# Tuning an antibody Fv against a Brevundimonas DUF6916 protein

The target is a DUF6916 family protein from Brevundimonas: MKLLAIQDFAAARNQTFDLTMGADTSMPLTLVEVKSLSPTLAPGTMRAPFSLMFRSQSAVVLPQKIYGLRNAVMGALQVFLVPVARDREGIVYQAVFN

The starting design is an antibody Fv: VH: EVQLQQSGPELVQPGASVKISCKTSGYTFGSHTTHWVKQSHGKSLEWIGGIEAFNGIKSYKQSFKDKATLTVDKSSSTAYMELNSLTSEDSAVYYCATSDFLYWGQGTLVTVSA VL: DILLTQSPAILSVSPGERVSFSCRASQSIDVHLHWFQQRINGSPRLLIEYVTVRVSGIPSRFSGSGSGTDFTLTINSVESEDIADYYCQQTYSKPYTFGSGTKLEIK

Modelled complex:
């Protein structure tokens, strides 16, 4: 399988990623933002970091942890999500890839 | 629909200050960075800086560090840029943009009269 | 600061022709290069992000290529609505910088 690149996520902007919640339950997230972060030149880093923002329309705030996400194009992903904002349209979670 | 609505044009005297607003609608409150960009008459675009609404963290191009002050009001989803000590070199159109530069305001013309 | 050099300054072509815009970075910026269109009296409009990814709603006649230091925007069949200035931008490292632009004219 190819490595995930910022370009893959940029192409998936506004697509749905289904977050797996135990049993047969999933929660749809929408990828609403993709941005580059300033590179860190530490030894052993594999790539320049980037940030993704996912929006949930649920009122329930998920705890920060690693979640399984599934997207029709990108397949299954394991993503660490952190809740960072809340408004009337739902909750926004950040994922950072480094 | 994401929209960035900027305040109207400003005609000001040298030495004065101006504060430009950028109100965001249809975009995630508190999670976005607002970027500010200068475009002098008929010239290219110059990044001034950005402010993250979530945490208030700011970054500036060095040449604008003493010229511009970026702030945000999360309750109104509005970002502000204040330009101080205006000179004719500050006459330009100023844009705000979202953190991914996907959405831009309509621009605010600042004219510093001689 | 990372300098982006765009060439040529002006492109003058007939409708239906293929046109390419060049952007060269003063150091490697990997794939953190983006292309904007600005029509007269308009705001910048993001066309292509991360070298190759066309923004939703941008016509398929626009494409991007390159990596590292040399980047190209291509319009495979120019239309009259494409009359504009075109800018490249890097977001590899702050301060973010833009190229000087290329003006597209239609004969």
């Amino acid at each position: 399988m190819k490595l995930l690149a910022i370009q893959d996520f940029a192409a998936a902007r506004n697509q749905t990623f289904d977050l797996t919640m135990g049993a047969d339950t999933s929660m749809p997230l929408t990828l609403v933002e993709v941005k580059s972060l300033s590179p860190t030149l530490a030894p052993g880093t594999m790539r320049a970091p980037f940030s993704l923002m996912f929006r949930s329309q649920s009122a329930v705030v998920l705890p920060q942890k690693i979640y399984g996400l599934r997207n029709a194009v990108m397949g299954a992903l394991q993503v660490f999500l952190v809740p960072v904002a809340r408004d009337r349209e739902g909750i926004v979670y950040q994922a950072v890839f480094n | 629909e994401v929209q960035l609505q900027q305040s109207g044009p400003e005609l000001v005297q040298p030495g004065a200050s101006v504060k430009i607003s950028c109100k965001t609608s249809g975009y995630t409150f508190g999670s976005h960075t607002t970027h500010w960009v200068k475009q002098s008459h008929g010239k290219s675009l110059e990044w001034i800086g950005g402010i993250e609404a979530f945490n208030g963290i700011k970054s500036y191009k060095q040449s604008f560090k003493d010229k511009a002050t970026l702030t945000v009001d999360k309750s109104s989803s509005t970002a502000y840029m204040e330009l101080n000590s205006l000179t004719s070199e500050d006459s330009a159109v100023y844009y705000c943009a979202t953190s991914d530069f996907l959405y831009w305001g309509q621009g605010t013309l600042v004219t510093v009269s001689a | 600061d990372i300098l982006l050099t765009q060439s040529p300054a002006i492109l003058s072509v007939s409708p239906g022709e293929r046109v390419s815009f060049s952007c060269r970075a003063s150091q490697s910026i990997d794939v953190h290069l983006h292309w904007f269109q600005q029509r007269i009296n308009g705001s910048p409009r993001l066309l292509i992000e991360y070298v190759t990814v066309r923004v939703s709603g941008i016509p398929s006649r626009f494409s991007g290529s390159g990596s590292g230091t040399d980047f190209t925007l291509t319009i495979n069949s120019v239309e009259s609505e494409d009359i504009a200035d075109y800018y490249c931008q890097q977001t590899y490292s702050k301060p973010y910088t833009f190229g000087s632009g290329t003006k597209l004219e239609i004969k």

Binder residues are labeled heavy or light, and unlabeled residues belong to the target. Numbering is sequential along each chain and follows no antibody scheme.

At the starting site, the light chain meets a helix bearing Ile6, Gln7, Ala10 and Ala11, along with Ser36 and Pro39. The heavy chain lies across strands that offer charged Glu33, Lys35 and Arg55 and hydrophobic Val84 and Val92. Both chains form salt bridges with Arg13, in a loop.

All structures and binding effects here are computed, so experiments might show something different. Each trial makes replacements in the best design so far, called the parent.

## 1. Heavy T33W and heavy S99R

With heavy T33W and S99R, the Fv is predicted to bind far more weakly, so the parent stays. In the parent, heavy Thr33 in CDR-H1 hydrogen-bonds to Lys35, and heavy Ser99 in CDR-H3 to Glu33. The variant cannot be placed reliably, leaving its contacts unknown. Arginine could in principle pair with Glu33, but these bulky side chains may not fit where small ones sat.

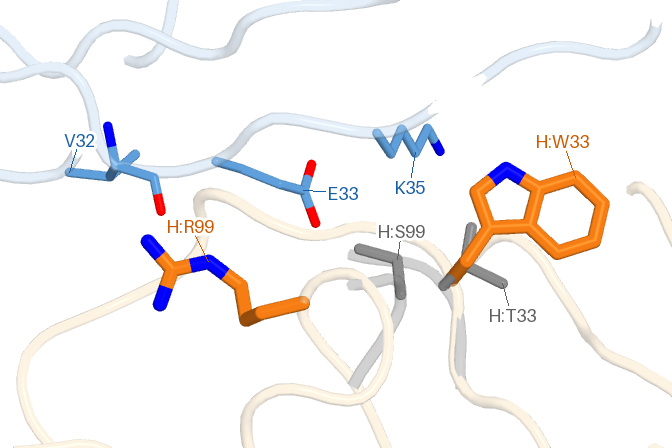
Heavy S99R and T33W are overlaid on the parent's pose near Val32, Glu33 and Lys35, with old side chains gray, new ones orange and target residues blue. In every panel, a dashed line is a polar contact in that particular model; the text counts only contacts that most of the models share.

## 2. Heavy T28S and heavy F54W

Heavy T28S with F54W is predicted to be harmless but no improvement, and is not kept. In CDR-H1, heavy Thr28 hydrogen-bonds to Arg55 and rests on Val92, whereas serine bonds to Asp87. In CDR-H2, tryptophan keeps the Val84 contact of heavy Phe54 and also reaches Gln94. The changes may each be minor, or they may cancel.

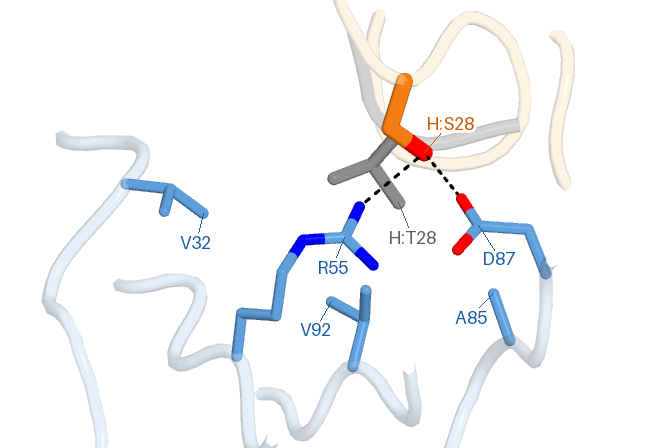
Heavy T28S is shown with Arg55, Asp87 and Val92.

## 3. Light Y50N and light Y92F

Light Y50N and Y92F give a far poorer predicted binder and are dropped. Light Tyr50 in CDR-L2 lies against Ile6, Gln7 and Ala10, with hydrogen bonds from its backbone to Gln7 and from its side chain to the Ser36 backbone. Light Tyr92 in CDR-L3 rests on Pro39. The variant has no dependable pose, but losing a whole ring from the helix seems a likelier cause than losing one hydroxyl near Pro39.

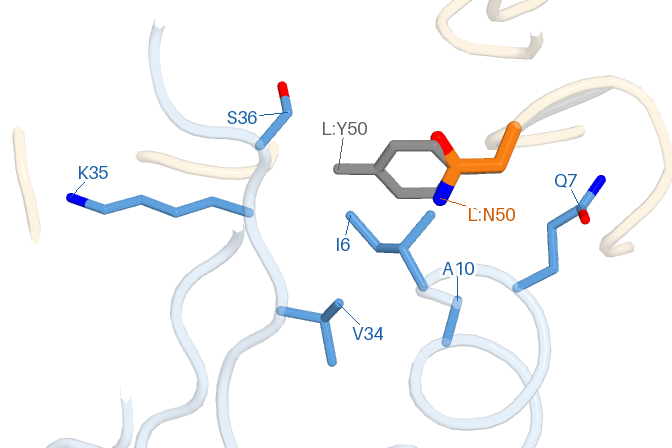
Light Y50N is overlaid on the parent's pose beside Ile6, Gln7, Ala10 and Ser36.

## 4. Heavy D100K and light T52H

Heavy D100K with light T52H is expected to hurt greatly, and the parent stands. Heavy Asp100 in CDR-H3 forms a salt bridge with Arg13, while light Thr52 in CDR-L2 only grazes Gln7. Lysine would put a positive charge beside the arginine. Repulsion is therefore plausible, although the variant's placement is too uncertain to show it.

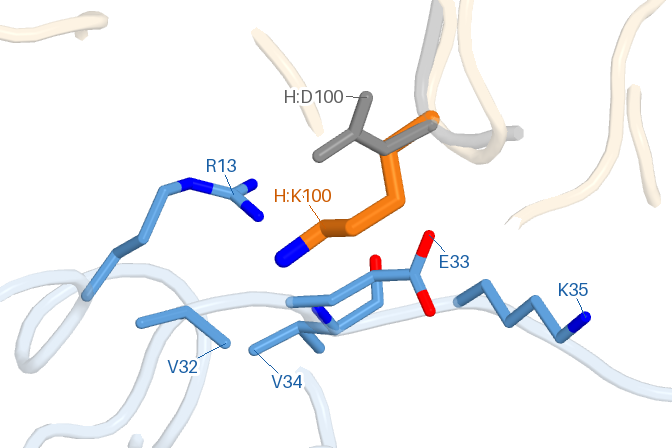
Heavy D100K is overlaid on the parent's pose near Arg13, Glu33 and Lys35.

## 5. Light T91V and light K94D

Light T91V with K94D is computed to be favorable, and both CDR-L3 replacements enter the parent. Light Thr91 hydrogen-bonds to Ser36, which valine merely brushes. Light Lys94 skims Ser38, and aspartate makes no lasting contact. These contacts do not explain the gain, and neither replacement can take the credit alone.

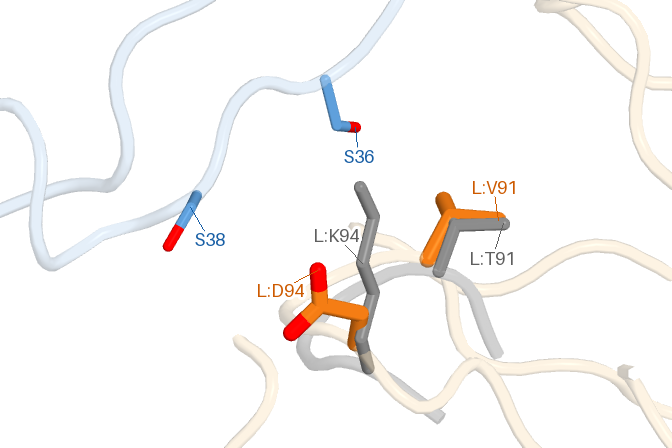
Light T91V and K94D are shown with Ser36 and Ser38.

## 6. Light H32Y and light Y50I

Light H32Y plus Y50I is predicted to be very harmful and is discarded. Light His32 in CDR-L1 touches Ile6 and hydrogen-bonds to Ser36. Tyrosine there packs against both and against Ala48, whose backbone it bonds to. Light Ile50 touches Ile6 and Gln7 but lacks its predecessor's Ala10 contact and hydrogen bonds. A branched side chain may cover the helix less well than a flat ring, and even a new bond from the light Val91 backbone to Ser36 apparently does not compensate.

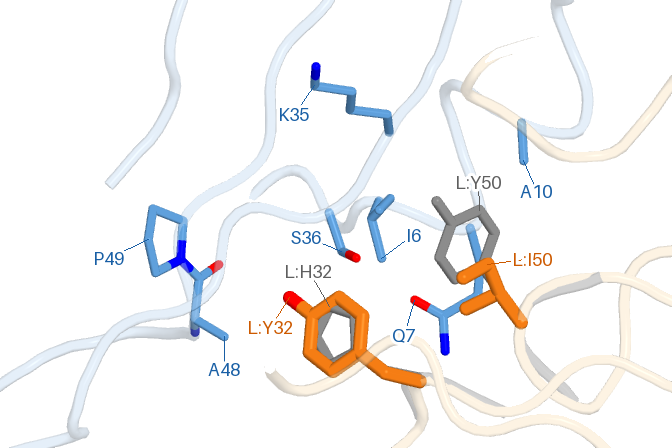
Light Y50I and H32Y are shown with Ile6, Gln7, Ala10, Ser36 and Ala48.

## 7. Light V31M and light Y50R

Predicted binding is far weaker with light V31M and Y50R, so neither is kept. Light Val31 in CDR-L1 leans on Gln7, in the helix that light Tyr50 covers. No trustworthy pose emerges for the variant. Long, flexible side chains, one of them charged, may suit this largely nonpolar surface poorly.

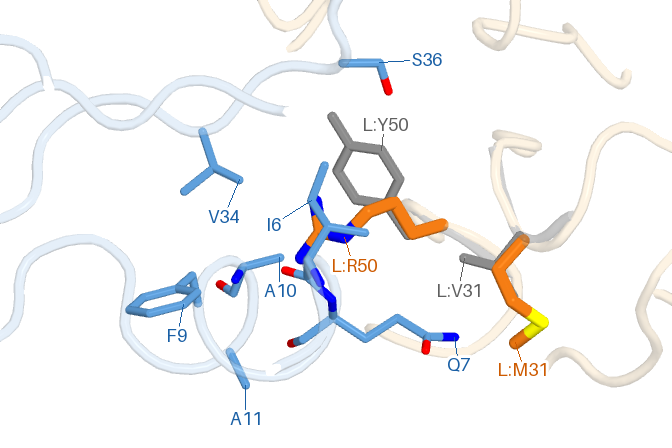
Light Y50R and V31M are overlaid on the parent's pose beside Ile6, Gln7, Ala10 and Val34.

## 8. Heavy L102I and light V91K

Heavy L102I with light V91K is computed to be unfavorable and is set aside. In CDR-H3, isoleucine packs against Arg13 as heavy Leu102 does, and light Lys91, like valine, hardly reaches Ser36. Elsewhere, heavy Asp100 no longer sits close to the like-charged Glu33, but light Tyr50 loses its bond to the Ser36 backbone. The cost may thus be indirect.

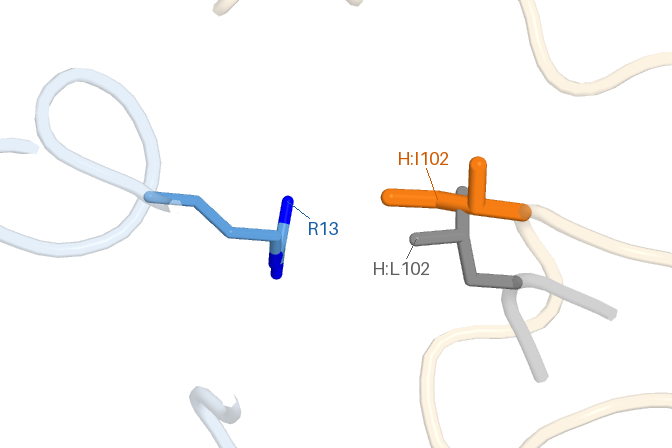
Heavy L102I is shown beside Arg13.

## 9. Heavy T28L and heavy D100M

Heavy T28L with D100M is predicted to be neutral, leaving the parent in place. Leucine gives up the hold of heavy Thr28 on Arg55, Asp87 and Val92. Methionine trades the Arg13 salt bridge for packing on Lys35 and removes a negative charge near Glu33. Heavy Tyr27 and heavy His32 gain contacts, while heavy Ser99, light Tyr50 and light Thr52 lose hydrogen bonds. Gains and losses may balance, and a salt bridge may be worth less when a like charge sits nearby.

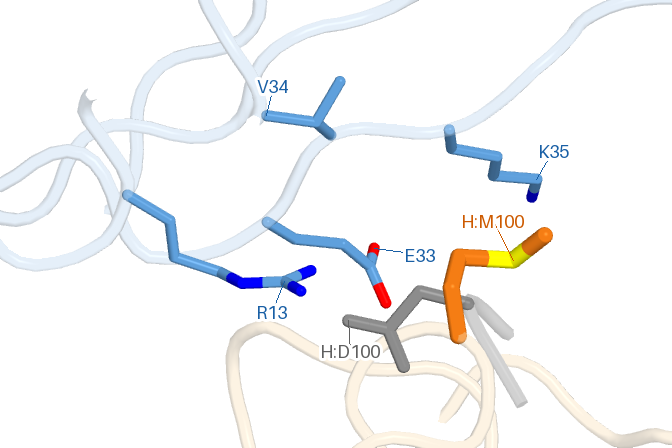
Heavy D100M is shown with Arg13, Glu33 and Lys35.

## 10. Heavy F54Y and light Y50S

Heavy F54Y and light Y50S make a poorer predicted binder and are not carried forward. Either ring at heavy position 54 only brushes Val84. Light Ser50 retains the backbone bond to Gln7, which needs no particular side chain, but loses Ile6, Ala10 and the Ser36 bond. Although light Val91 now packs against Ser36, uncovering the helix probably costs more.

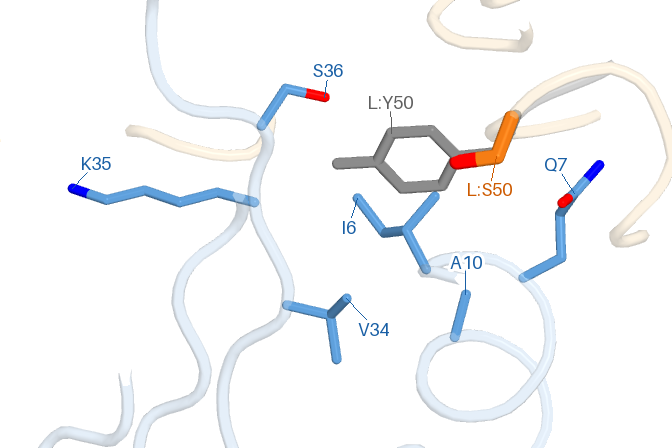
Light Y50S is shown with Ile6, Gln7, Ala10 and Ser36.

## 11. Heavy S31A and light Y50F

The Fv carrying heavy S31A and light Y50F is predicted to bind more tightly and becomes the parent. Heavy Ala31 in CDR-H1 sits on Val92 just as serine does. Light Phe50 gives up the Ser36 bond, keeps Ile6, Ala10 and the Gln7 bond, and adds Val34. Elsewhere, heavy Asp100 gains packing on Glu33 and light Ser93 leaves Pro39. Each replacement removes a hydroxyl beside nonpolar surface, which may make burial cheaper, so either could contribute.

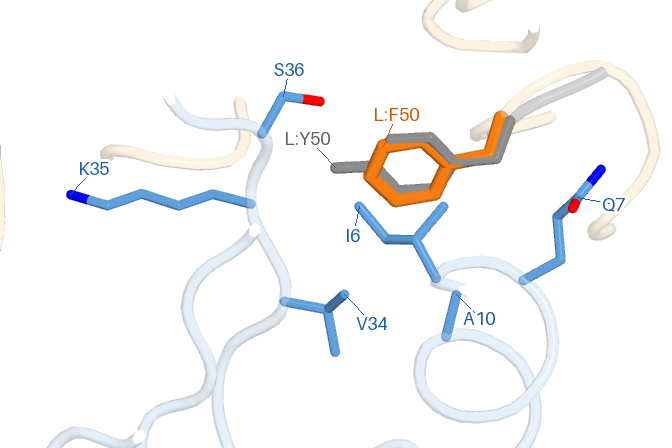
Light Y50F is shown with Ile6, Ala10, Val34 and Ser36.

## 12. Heavy L102D and light Y92F

Heavy L102D with light Y92F is computed to be strongly unfavorable and is rejected. Heavy Leu102 packs against Arg13, but aspartate scarcely reaches it, despite the opposite charge. Light Phe92 keeps Pro39 and loses Ala48. Heavy Thr28 also loses its hydrogen bonds, though heavy Phe54 and heavy Asp100 gain packing. Arginine offers a carbon chain as well as a charge, and here it may prefer a nonpolar neighbor.

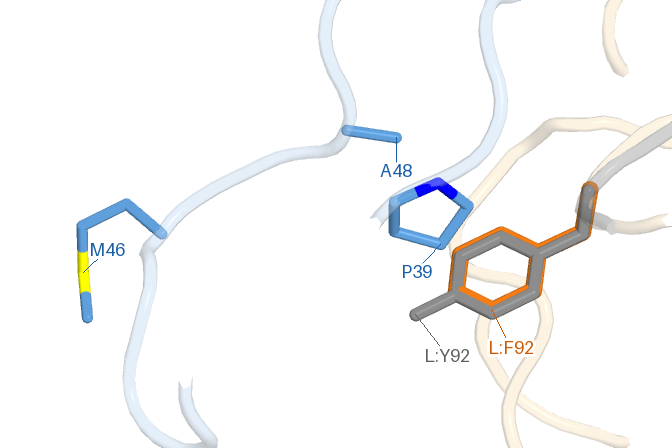
Light Y92F is shown with Pro39, Met46 and Ala48.

## 13. Heavy G30I and heavy F54W

Heavy G30I and F54W are expected to make little difference, so the parent stays. Heavy Gly30 in CDR-H1 and heavy Phe54 make only glancing contact, whereas isoleucine packs against Ala85 and Asp87, and tryptophan against Met53 and Val84. Neighbors gain contacts too, but heavy Thr28 loses its bonds to Arg55 and Asp87. The added bulk seems to exchange one set of interactions for another.

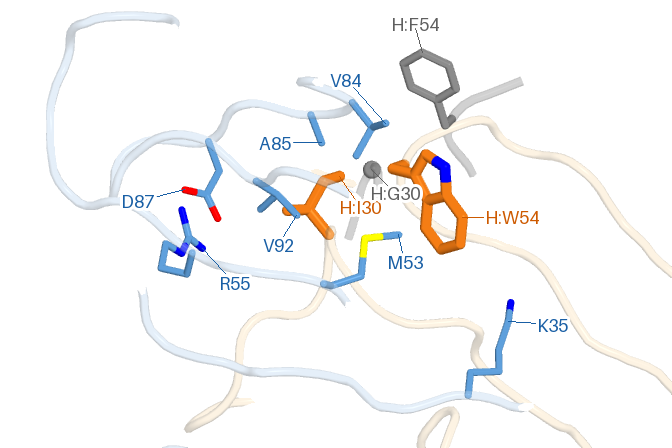
Heavy G30I and F54W are shown with Met53, Val84, Ala85 and Asp87.

## 14. Heavy G26A and light F50Y

Heavy G26A with light F50Y is predicted to be harmful and is dropped. Heavy position 26, in CDR-H1, has no stable target contact either way. Light Tyr50 regains hydrogen bonding to Ser36 but loses Val34, while heavy Thr33 and heavy Glu52 gain polar contacts with Lys35. The Val34 packing may be worth more than these bonds, or alanine may restrict a loop that needs glycine.

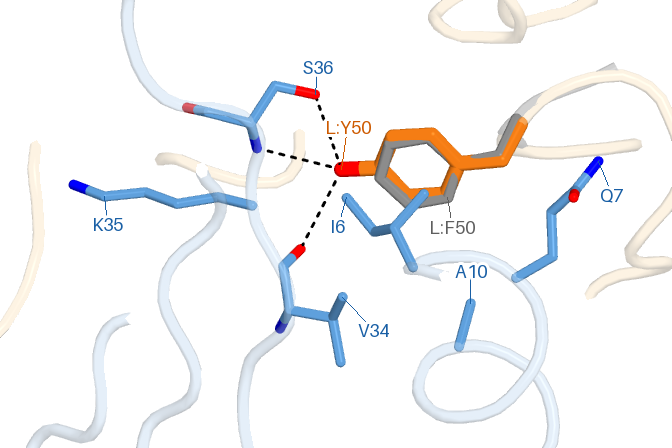
Light F50Y is shown with Ile6, Ala10, Val34 and Ser36.

## 15. Heavy G26A and heavy Y27F

With heavy G26A and Y27F, the Fv is predicted to bind more weakly, and the parent remains. Heavy Ala26 again makes no steady contact, and either ring at heavy position 27 only skims the area around Arg55. Nearby residues gain contacts, but heavy Thr28 loses Asp87 and heavy Ser99 loses its Glu33 bond, suggesting a shift in CDR-H1. Heavy G26A could contribute both here and in trial 14.

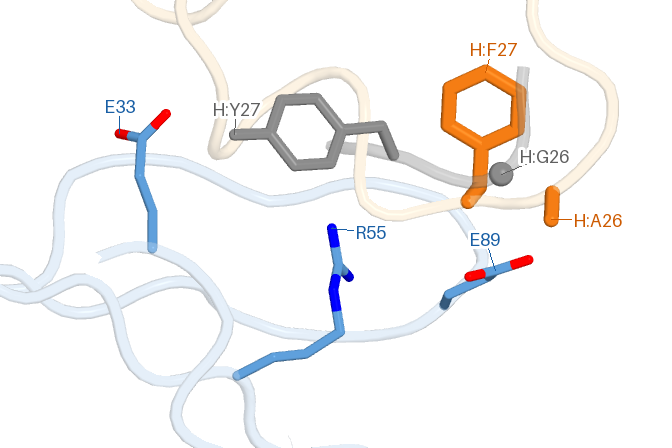
Heavy Y27F and G26A are shown with Glu33, Arg55 and Glu89.

## 16. Heavy Y27F and light F50N

Heavy Y27F and light F50N yield a much poorer predicted binder and are discarded. Heavy Phe27 just grazes Glu89, while heavy Thr28 trades Asp87 and Val92 for a bond to Glu89 and packing on Arg55. Light Asn50 keeps Ile6 and the Gln7 bond but loses Ala10 and Val34. As in trial 3, a small polar side chain seems a poor substitute for the ring.

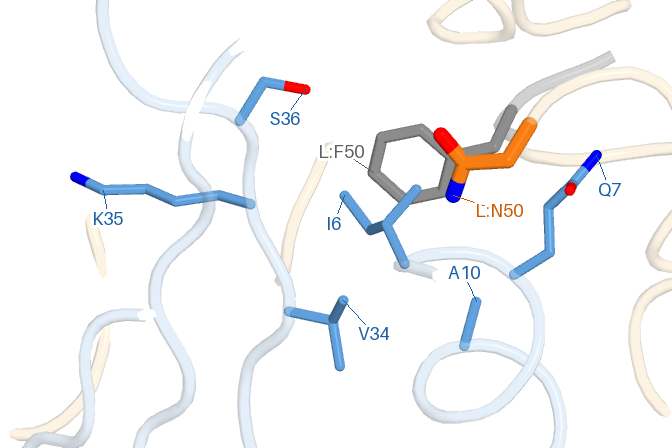
Light F50N is shown with Ile6, Gln7, Ala10 and Val34.

## 17. Light F50Y and light Y92V

Light F50Y with Y92V is expected to hurt, so neither is adopted. Tyrosine again exchanges Val34 packing for a bond to the Ser36 backbone. Light Val92 holds Pro39 but falls short of Ala48. The lost packing may outweigh new contacts from light His32 to Ile6 and light Val91 to Ser36.

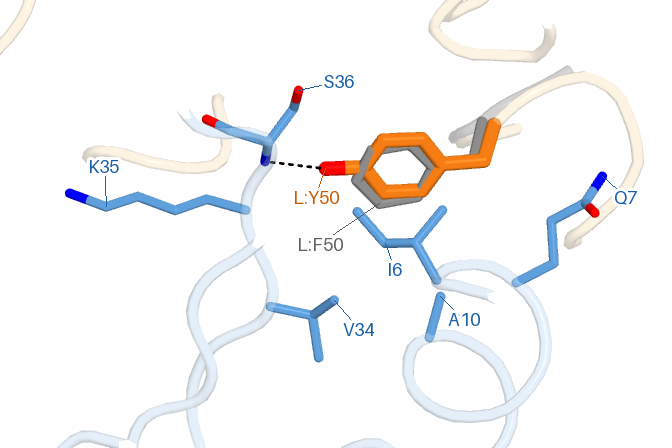
Light F50Y is shown beside Gln7, Ala10, Val34 and Ser36.

## 18. Light H32N and light V91R

Light H32N plus V91R is computed to be unfavorable, and the parent is retained. Asparagine preserves the Ser36 hydrogen bond of light His32 but not its packing on Ser36 and Ala48. Light Arg91, like valine, hardly meets Ser36. Heavy Thr28 also loses Asp87, and heavy Leu102 loses Arg13. The missing ring may matter, as may a long positive side chain at light position 91, a feature shared with trial 8.

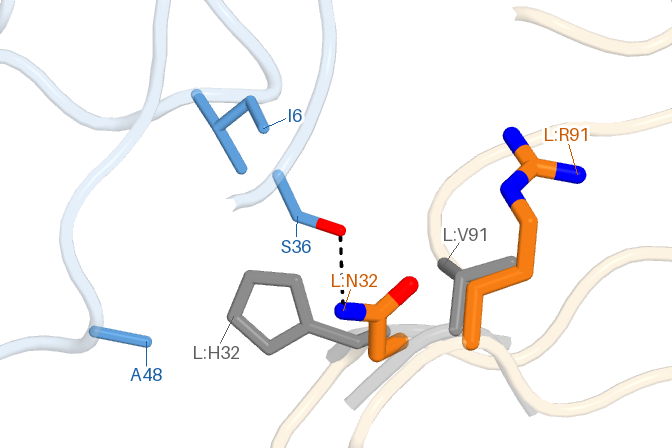
Light H32N and V91R are shown with Ile6, Ser36 and Ala48.

## The final design and what the target wants

The best design overall comes from trial 11: VH: EVQLQQSGPELVQPGASVKISCKTSGYTFGAHTTHWVKQSHGKSLEWIGGIEAFNGIKSYKQSFKDKATLTVDKSSSTAYMELNSLTSEDSAVYYCATSDFLYWGQGTLVTVSA VL: DILLTQSPAILSVSPGERVSFSCRASQSIDVHLHWFQQRINGSPRLLIEFVTVRVSGIPSRFSGSGSGTDFTLTINSVESEDIADYYCQQVYSDPYTFGSGTKLEIK

It carries heavy S31A and light Y50F, T91V and K94D. It is a far better predicted binder than the start, with a moderately confident modeled interface.

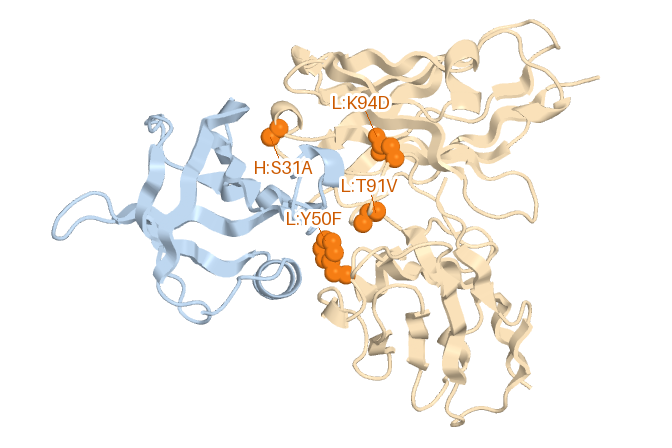
The whole final complex shows the target in pale blue, the binder in pale orange and side chains that differ from the start as orange spheres.

Because the replacements come in pairs, preferences at single positions are inferences. The predictions most clearly favor an aromatic ring at light position 50, preferably phenylalanine, against Ile6, Ala10 and Val34. Light Val31 and light Val53 add packing along the helix. Light His32 and light Tyr92 appear to suit the patch formed by Ser36, Pro39 and Ala48, with light Val91 and light Asp94 favored as a pair.

Around Arg13, the predictions favor nonpolar heavy Leu102 alongside acidic light Glu49 and heavy Asp100, though methionine is tolerated at heavy position 100 in one pairing. On the strands, they favor keeping heavy positions 31, 33 and 99 small, with heavy His32 and heavy Ser99 bonding to Glu33. Heavy positions 28, 30 and 54 accept some change without a predicted gain.

The predictions argue against small, branched or charged residues at light position 50, positive charge at light position 91 or heavy position 100, aspartate at heavy position 102, and changes to heavy Gly26 and Tyr27. Overall, they favor preserving nonpolar packing around the helix, even at the price of a hydrogen bond.